Substitutions in a minibinder against V-type ATP synthase subunit F

The target is V-type ATP synthase subunit F from the TACK group.

Target sequence: MRCMSERGSIASSPIAVTDDEILALAFEMIGISSKVLKGRSALIKFFRENENELPHVVFVNERVAEEISDYREDLLRRGKNKPIFAIVPDMEGSRGVRLRELSSLLARALGSEELRF

Starting binder sequence: MTEQELFEMMMRENAARYGRKLRRLLGGGASEEEFQRQFRRISRIARRAFPMVMKKLRLVATGEAKHDIVFN

A model of the two together, with the target as the first chain:
Amino acid sequence: MRCMSERGSIASSPIAVTDDEILALAFEMIGISSKVLKGRSALIKFFRENENELPHVVFVNERVAEEISDYREDLLRRGKNKPIFAIVPDMEGSRGVRLRELSSLLARALGSEELRF
Amino acid sequence: MTEQELFEMMMRENAARYGRKLRRLLGGGASEEEFQRQFRRISRIARRAFPMVMKKLRLVATGEAKHDIVFN
């Protein structure tokens, strides 16, 4: 059956969940919707609250995979068939030029250019 | 269409949209030089990630993937 259920706008397309804004944009450029989440608590909350709506494939980077390792093991114990986590390497260049680091540098250099979220 | 040709098409078709997203992330104070540097960096990361993504999607589509997949 190729029709989607009316219950949900189903993106059966894979998504990415990462802690790296640059990696997230790279995923978006190749057609993978991305979400940026940082910290174990936010990650676990996201996956538990959205478990039934997750697509079959979720891309995560290595750091995120480690932070959700308990959740991933729990899925296996409960016999769940999705999502399959596709774990990609952390990007080596991310440490050198992260957007957070850039924002911080600009804030220190200019004072009035602080990024406010 | 080859995998590489698909990648290049997606990059061309989406460049303006993702450039706007990058400008929002950098904020209004970033120089044009810094914007171009970050845009080139992100494009390089996307180019490296694309074959990894395609490989993993193929493994799922063939039913070979039943557990988490780790790629080096």

All structures and binding outcomes here are predicted by computation, and none has been measured.

1. The first design changes binder lysine 21 to arginine and histidine 67 to tyrosine. Lys21, in the first helix, rests against target Leu25 and forms a salt bridge with Glu28, while His67, in a loop, grazes target Leu76 and Ile84. The pair is predicted to impair binding, so the starting binder remains the incumbent. No reliable bound structure emerges, and the two effects cannot be separated.

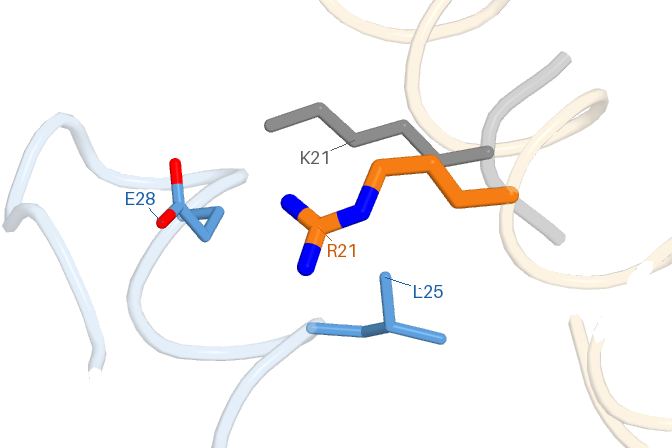
Binder lysine 21 to arginine, with the old side chain gray, the new one orange, and target Leu25 and Glu28 blue. Only one of the repeated predictions is pictured each time, with dashes for its possible hydrogen bonds; the text counts only contacts that most of the models share.

2. Methionine 10 to leucine alters a first-helix residue that touches target Ile30. The design is inferior by the score and is set aside. Its placement on the target is uncertain, leaving no contacts to explain the result.

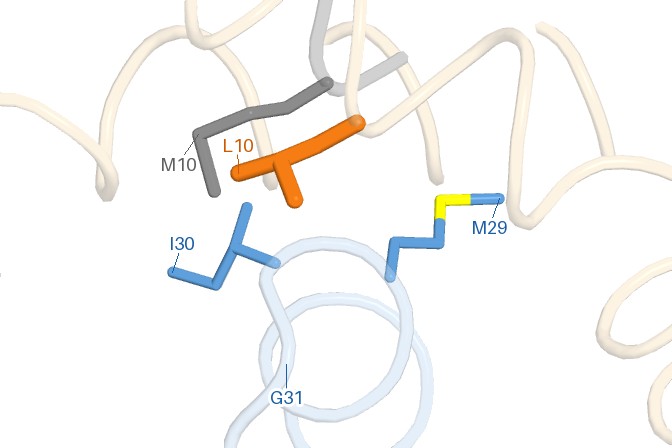
Methionine 10 to leucine, with target Met29, Ile30 and Gly31.

3. Glycine 27 to leucine comes with methionine 52 to phenylalanine. Binder Gly27 lies in a loop without lasting target contact, and Met52, in the second helix, meets target Val88 and Pro89. Together they are expected to hurt, and neither is kept. There is no dependable model of the complex; lost loop flexibility and crowding by the ring are both possible causes.

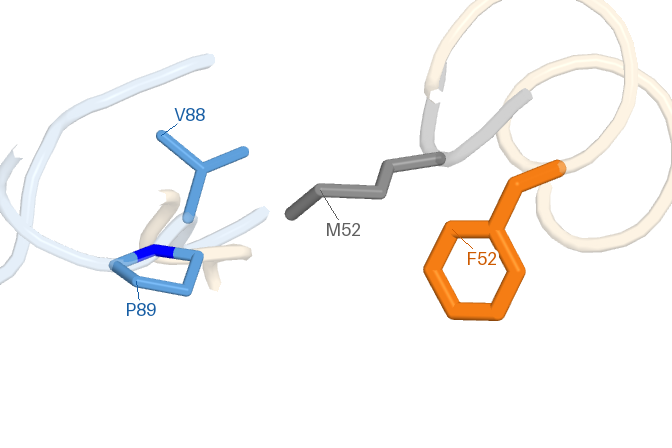
Methionine 52 to phenylalanine, overlaid on the incumbent's pose, with target Val88 and Pro89.

4. Arginine 41 to isoleucine replaces a second-helix residue that only brushes target Ile22, Ser94 and Arg98. This is predicted to impair binding, and the incumbent stays. The variant cannot be positioned reliably, so the reason is unclear.

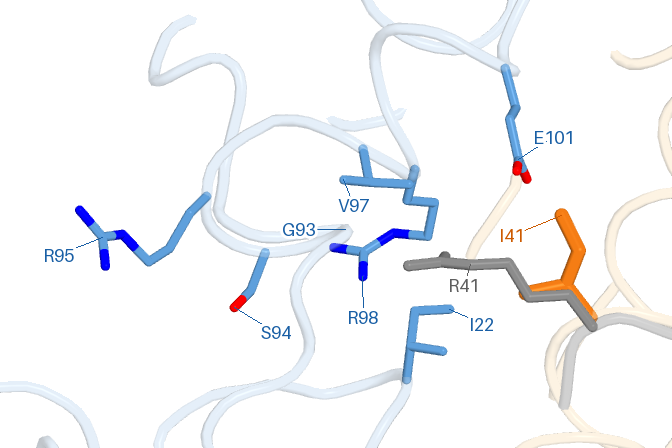
Arginine 41 to isoleucine, with target residues including Ile22, Gly93, Ser94 and Arg98.

5. The second helix takes isoleucine 45 to arginine and lysine 56 to glutamate. Ile45 lies against target Ala26 and Met91, and Lys56 against target Phe59 and Ala86. By the score the design is inferior, and it is dropped. Its binding mode is unresolved. Adding one charge and reversing another beside nonpolar surfaces may be costly, but neither substitution is isolated.

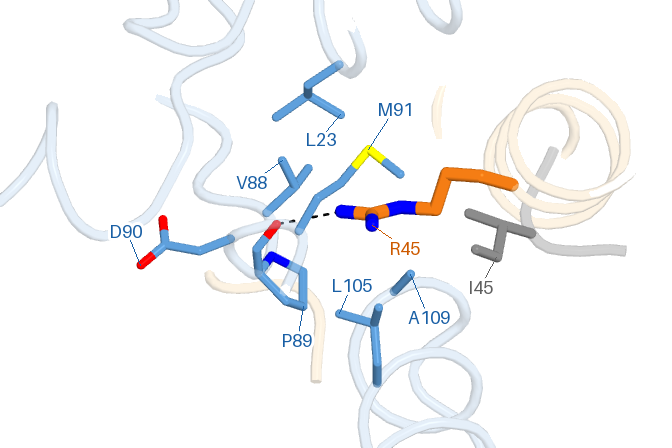
Isoleucine 45 to arginine, with target residues including Leu23, Val88, Asp90 and Met91.

6. Tyrosine 18 to valine changes a first-helix residue that leans on target Glu28 and Met29 and hydrogen-bonds to the Glu28 backbone. The substitution is predicted to improve binding greatly, and this design becomes the incumbent. Val18 gives up the hydrogen bond but touches target Leu25 as well as Glu28 and Met29. Binder Asn14 now reaches target Met29, Arg17 forms a salt bridge with target Glu28, and Arg41 meets target Ile22, although Ile42 leaves target Met29. The smaller side chain probably lets the binder's first helix settle more closely against the target helix.

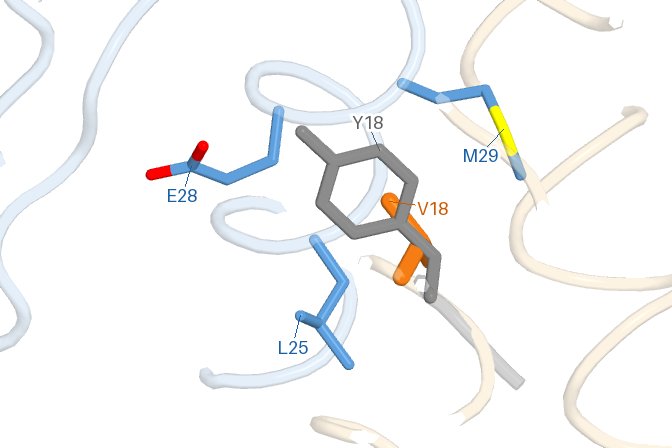
Tyrosine 18 to valine, with target Leu25, Glu28 and Met29.

7. Alanine 46 to leucine affects a second-helix position facing target Ala26 and Met29. It is expected to hurt badly, so alanine stays. Leu46 keeps both neighbors and adds target Ile30, so the contacts alone do not explain the loss. The space between binder and target helices may be too tight to hold leucine without strain.

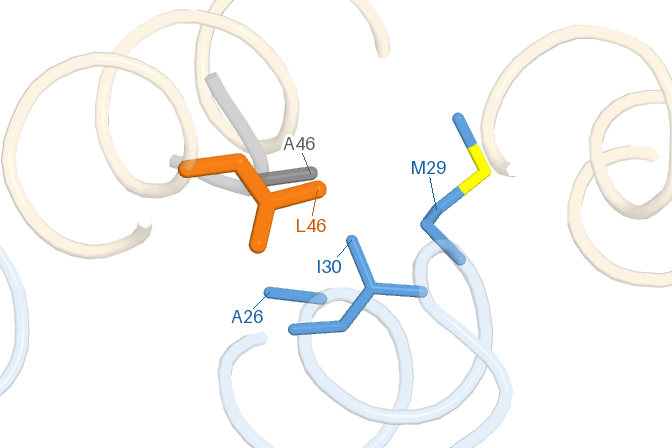
Alanine 46 to leucine, with target Ala26, Met29 and Ile30.

8. Valine 53 to histidine replaces a second-helix side chain set among target Ile30, Ile32 and Phe59. The design is inferior by the score and is not retained. His53 trades target Ile30 for Pro14, and its neighbors shift: binder Met52 moves from target Pro89 to Val88, Lys56 moves from target Phe59 to Val57 and Ile84, and Leu57 loses target Pro14. A larger, polar ring probably fits this hydrophobic patch poorly.

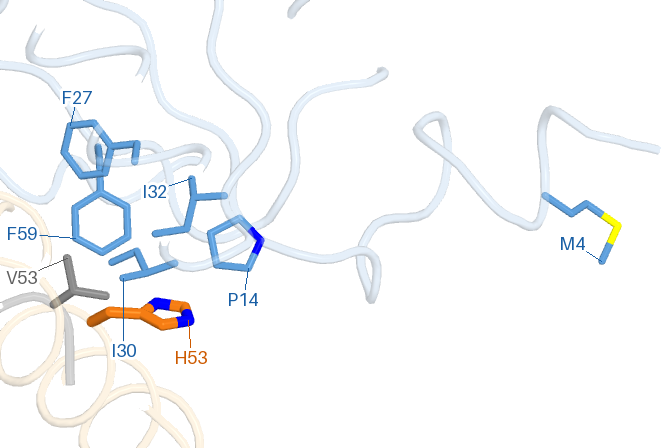
Valine 53 to histidine, with target residues including Pro14, Ile30, Ile32 and Phe59.

9. Glutamate 13 to asparagine involves a first-helix residue with no persistent target contact. Predicted binding is about the same, and the incumbent stands. Asn13 also makes no lasting contact, which likely explains why the charge matters little.

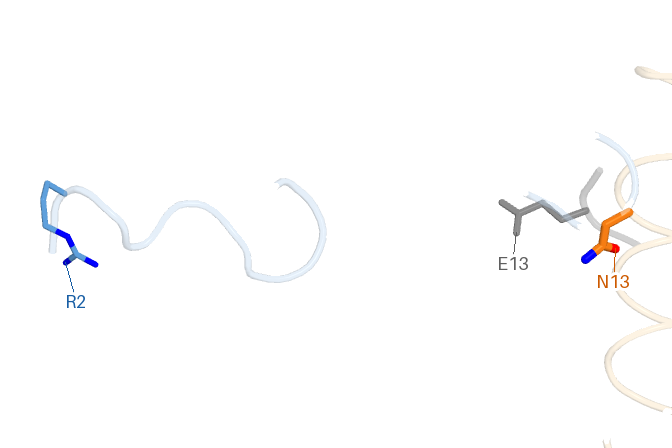
Glutamate 13 to asparagine, with target Arg2.

10. Lysine 56 to tryptophan exchanges a side chain that, in the incumbent, lies along target Phe59 and Ala86 and hydrogen-bonds to the Ile87 backbone. The two designs are about level by the score, so lysine remains. Trp56 keeps the packing and adds target Ile84, but the hydrogen bond goes and binder Ile69 loses its own contact with Ile84. These gains and losses may cancel.

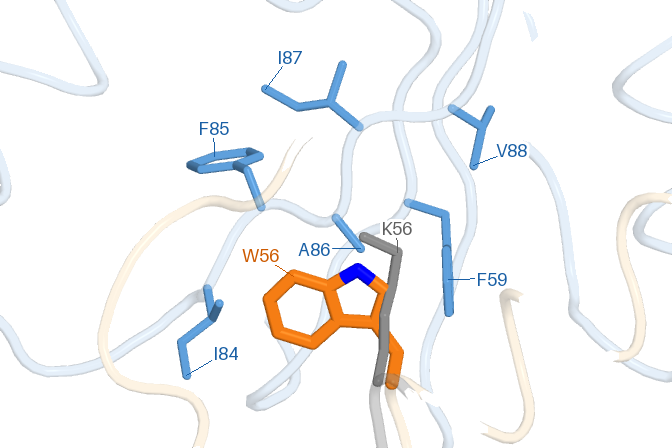
Lysine 56 to tryptophan, with target residues including Phe59, Ile84, Ala86 and Ile87.

11. This design combines valine 18 to tyrosine with isoleucine 69 to phenylalanine. Val18 touches target Leu25, Glu28 and Met29. Ile69, in the binder's strand, touches target Ile84 and makes backbone hydrogen bonds with Phe85 and Ile87. The pair is predicted to impair binding severely and is discarded. No trustworthy complex results. Given design 6, the returning tyrosine could account for the loss, leaving the effect of Phe69 unknown.

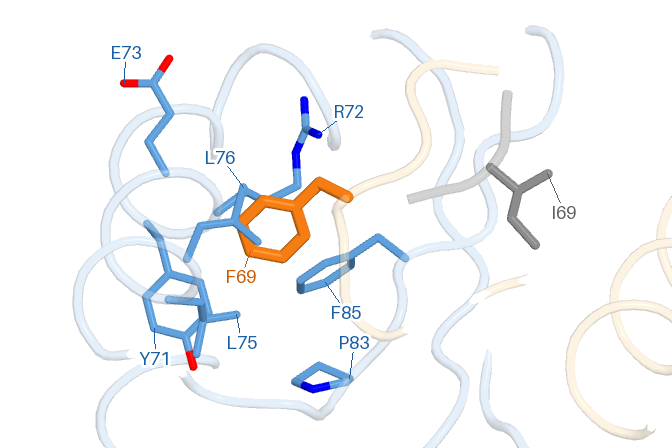
Isoleucine 69 to phenylalanine, overlaid on the incumbent's pose, with target residues including Arg72, Leu76 and Phe85.

12. Leucine 22 to tyrosine and isoleucine 42 to tyrosine alter both binder helices. Leu22 contacts target Leu25, and Ile42 contacts target Ile22, Leu25 and Ala26. The result is far inferior by the score, and the incumbent holds. The bound arrangement is uncertain. Bulky rings may crowd the target helix near Leu25, though either substitution could be responsible.

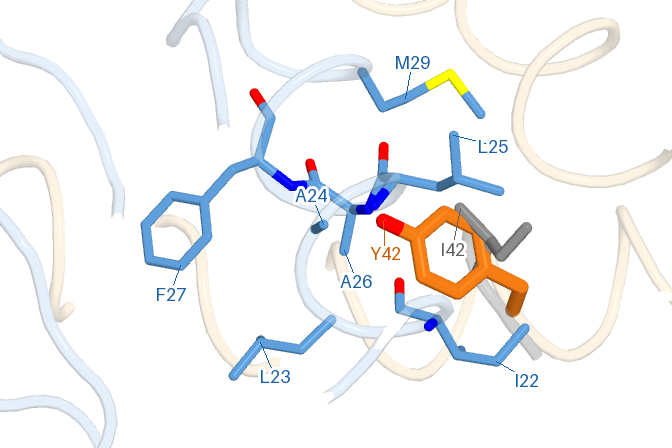
Isoleucine 42 to tyrosine, overlaid on the incumbent's pose, with target residues including Ile22, Leu25 and Ala26.

13. Methionine 10 to leucine is paired with alanine 49 to leucine. Met10 sits against target Ile30, which Ala49, in the second helix, only skims. The combination is expected to help and becomes the incumbent. Leu10 keeps target Ile30, while Leu49 reaches target Leu23, Ala26, Phe27, Val88 and Met91; binder Val70 loses target Ile87. Filling this hydrophobic pocket is a plausible reason, since Leu10 alone is unfavorable in design 2. That comparison has a different background, however, and Leu49 is not introduced alone.

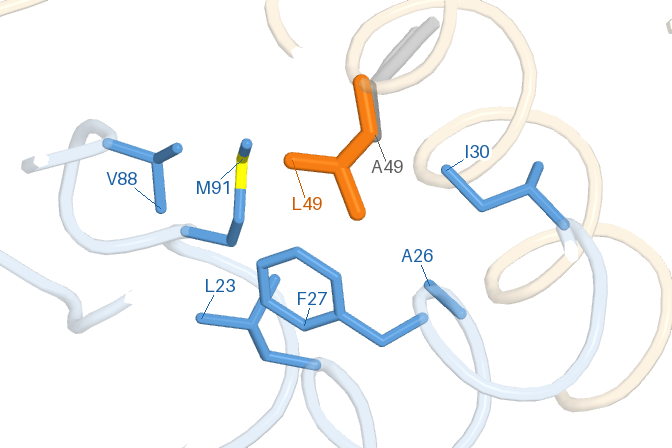
Alanine 49 to leucine, with target Leu23, Ala26, Phe27, Ile30, Val88 and Met91.

14. Leucine 49 to proline changes the residue lying among target Leu23, Ala26, Phe27, Val88 and Met91. It is predicted to impair binding sharply, and leucine is kept. Pro49 touches only target Phe27 and Ile30. Binder Met52 slips from target Pro89 to Val88, and Lys56 leaves target Phe59 and Ala86 for Val57. Proline probably both underfills the pocket and distorts the helix, since it lacks a backbone amide hydrogen.

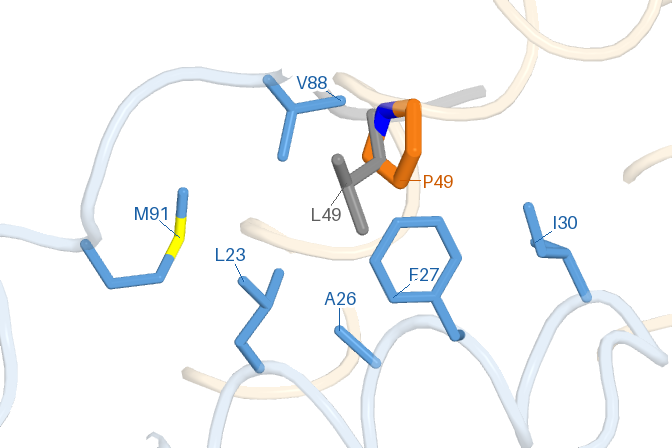
Leucine 49 to proline, with target Leu23, Ala26, Phe27, Ile30, Val88 and Met91.

15. Arginine 41 to serine replaces a side chain that now touches target Gly93 and hydrogen-bonds to its backbone. Little change in binding is expected, and arginine stays. Ser41 only grazes target Ile22 and Gly93, while binder Met52 gains target Met91. The hydrogen bond appears dispensable here, so the loss in design 4 may reflect isoleucine itself or that earlier background.

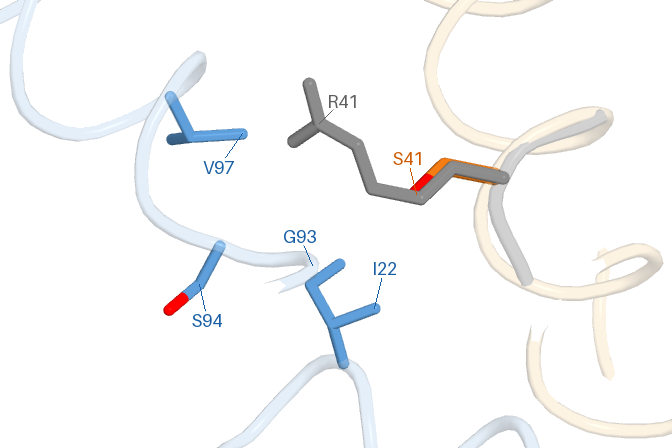
Arginine 41 to serine, with target Ile22, Gly93, Ser94 and Val97.

16. Phenylalanine 71 to tryptophan alters a strand residue in light contact with target Ile87, Val88 and Pro89. The design roughly ties the incumbent by the score and is not adopted. Trp71 rests on target Glu62 and Pro89 and makes a backbone hydrogen bond with Ile87. These contacts bring no predicted gain, perhaps because they lie at the interface's edge.

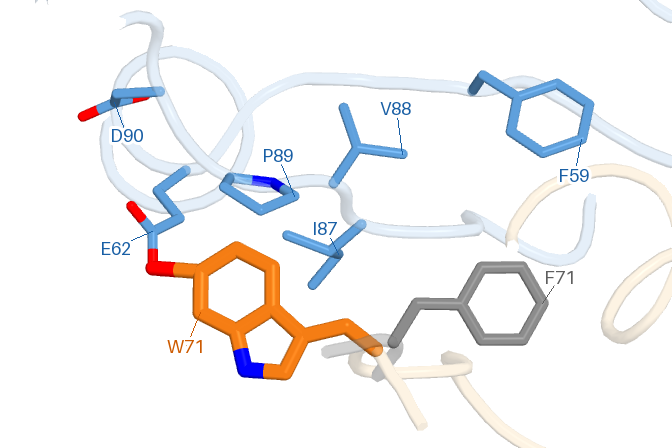
Phenylalanine 71 to tryptophan, with target residues including Glu62, Ile87 and Pro89.

17. Alanine 15 to lysine and leucine 26 to histidine both fall in the binder's first helix. Ala15 brushes target Met29, and Leu26 has no stable target partner. The predicted effect is neutral, and neither is carried forward. Lys15 still only brushes Met29 and His26 finds no steady contact, suggesting that both positions are peripheral.

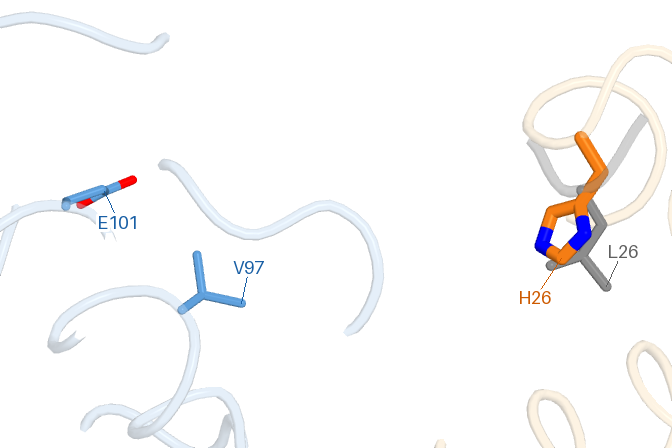
Leucine 26 to histidine, with target Val97 and Glu101.

18. Isoleucine 45 to threonine changes a second-helix residue adjoining target Ala26 and Met91. Predicted binding is essentially unchanged, and isoleucine remains. Thr45 holds both contacts, while binder Met52 gains target Met91 and binder Leu57 loses target Val57. Threonine branches near the backbone as isoleucine does, which may preserve enough of the fit.

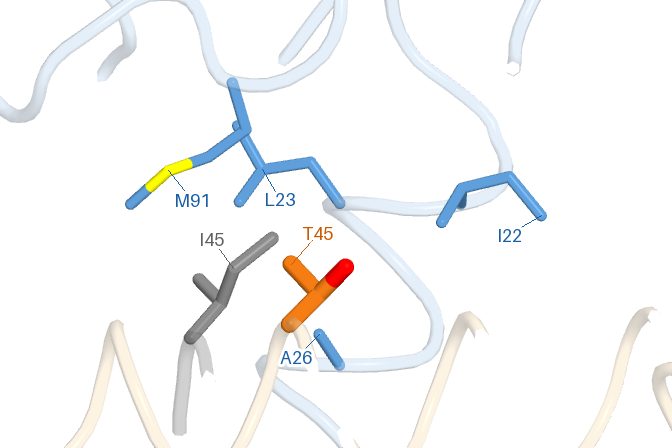
Isoleucine 45 to threonine, with target Ile22, Leu23, Ala26 and Met91.

The best of the series is design 13, which carries methionine 10 to leucine, tyrosine 18 to valine and alanine 49 to leucine. It is far superior to the starting binder by the score, and its interface is predicted with confidence.

Final binder sequence: MTEQELFEMLMRENAARVGRKLRRLLGGGASEEEFQRQFRRISRIARRLFPMVMKKLRLVATGEAKHDIVFN

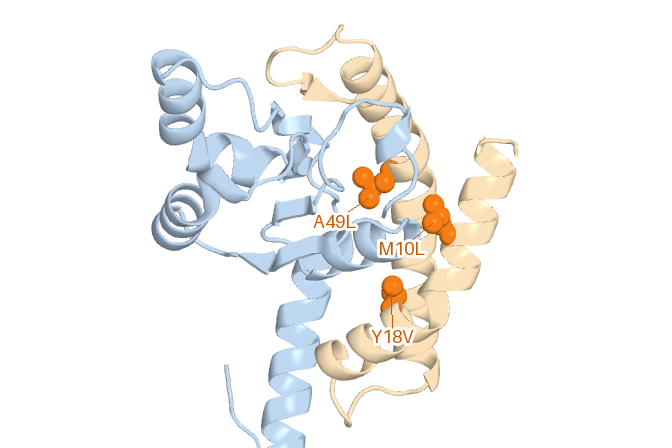
The whole final complex, with the target pale blue, the binder pale orange and the side chains that differ from the start as orange spheres.

The predictions favor a binder that fits closely around the nonpolar face of the target helix from Ile22 to Ile30. Compact side chains suit the close approaches: valine over tyrosine at binder position 18, and alanine over leucine at 46. The best design puts leucine at 49, in the pocket between that helix and target Val88 and Met91, and keeps nonpolar valine at 53, against target Ile30, Ile32 and Phe59.

Polar contacts border this modelled core, though their separate contributions are untested. Binder Arg17 and Lys21 pair with target Glu28, binder Asp68 pairs with target Arg72, and the backbone of binder Ile69 bonds to the target strand at Phe85 and Ile87. Binder positions 13, 15, 26, 41, 45, 56 and 71 each tolerate a substitution without predicted gain.

The predictions argue against bulk at binder positions 18 and 46, proline at 49, histidine at 53, tyrosines together at 22 and 42, and arginine at 45 combined with glutamate at 56. Overall, they favor matching each side chain to the available space over simply adding contacts.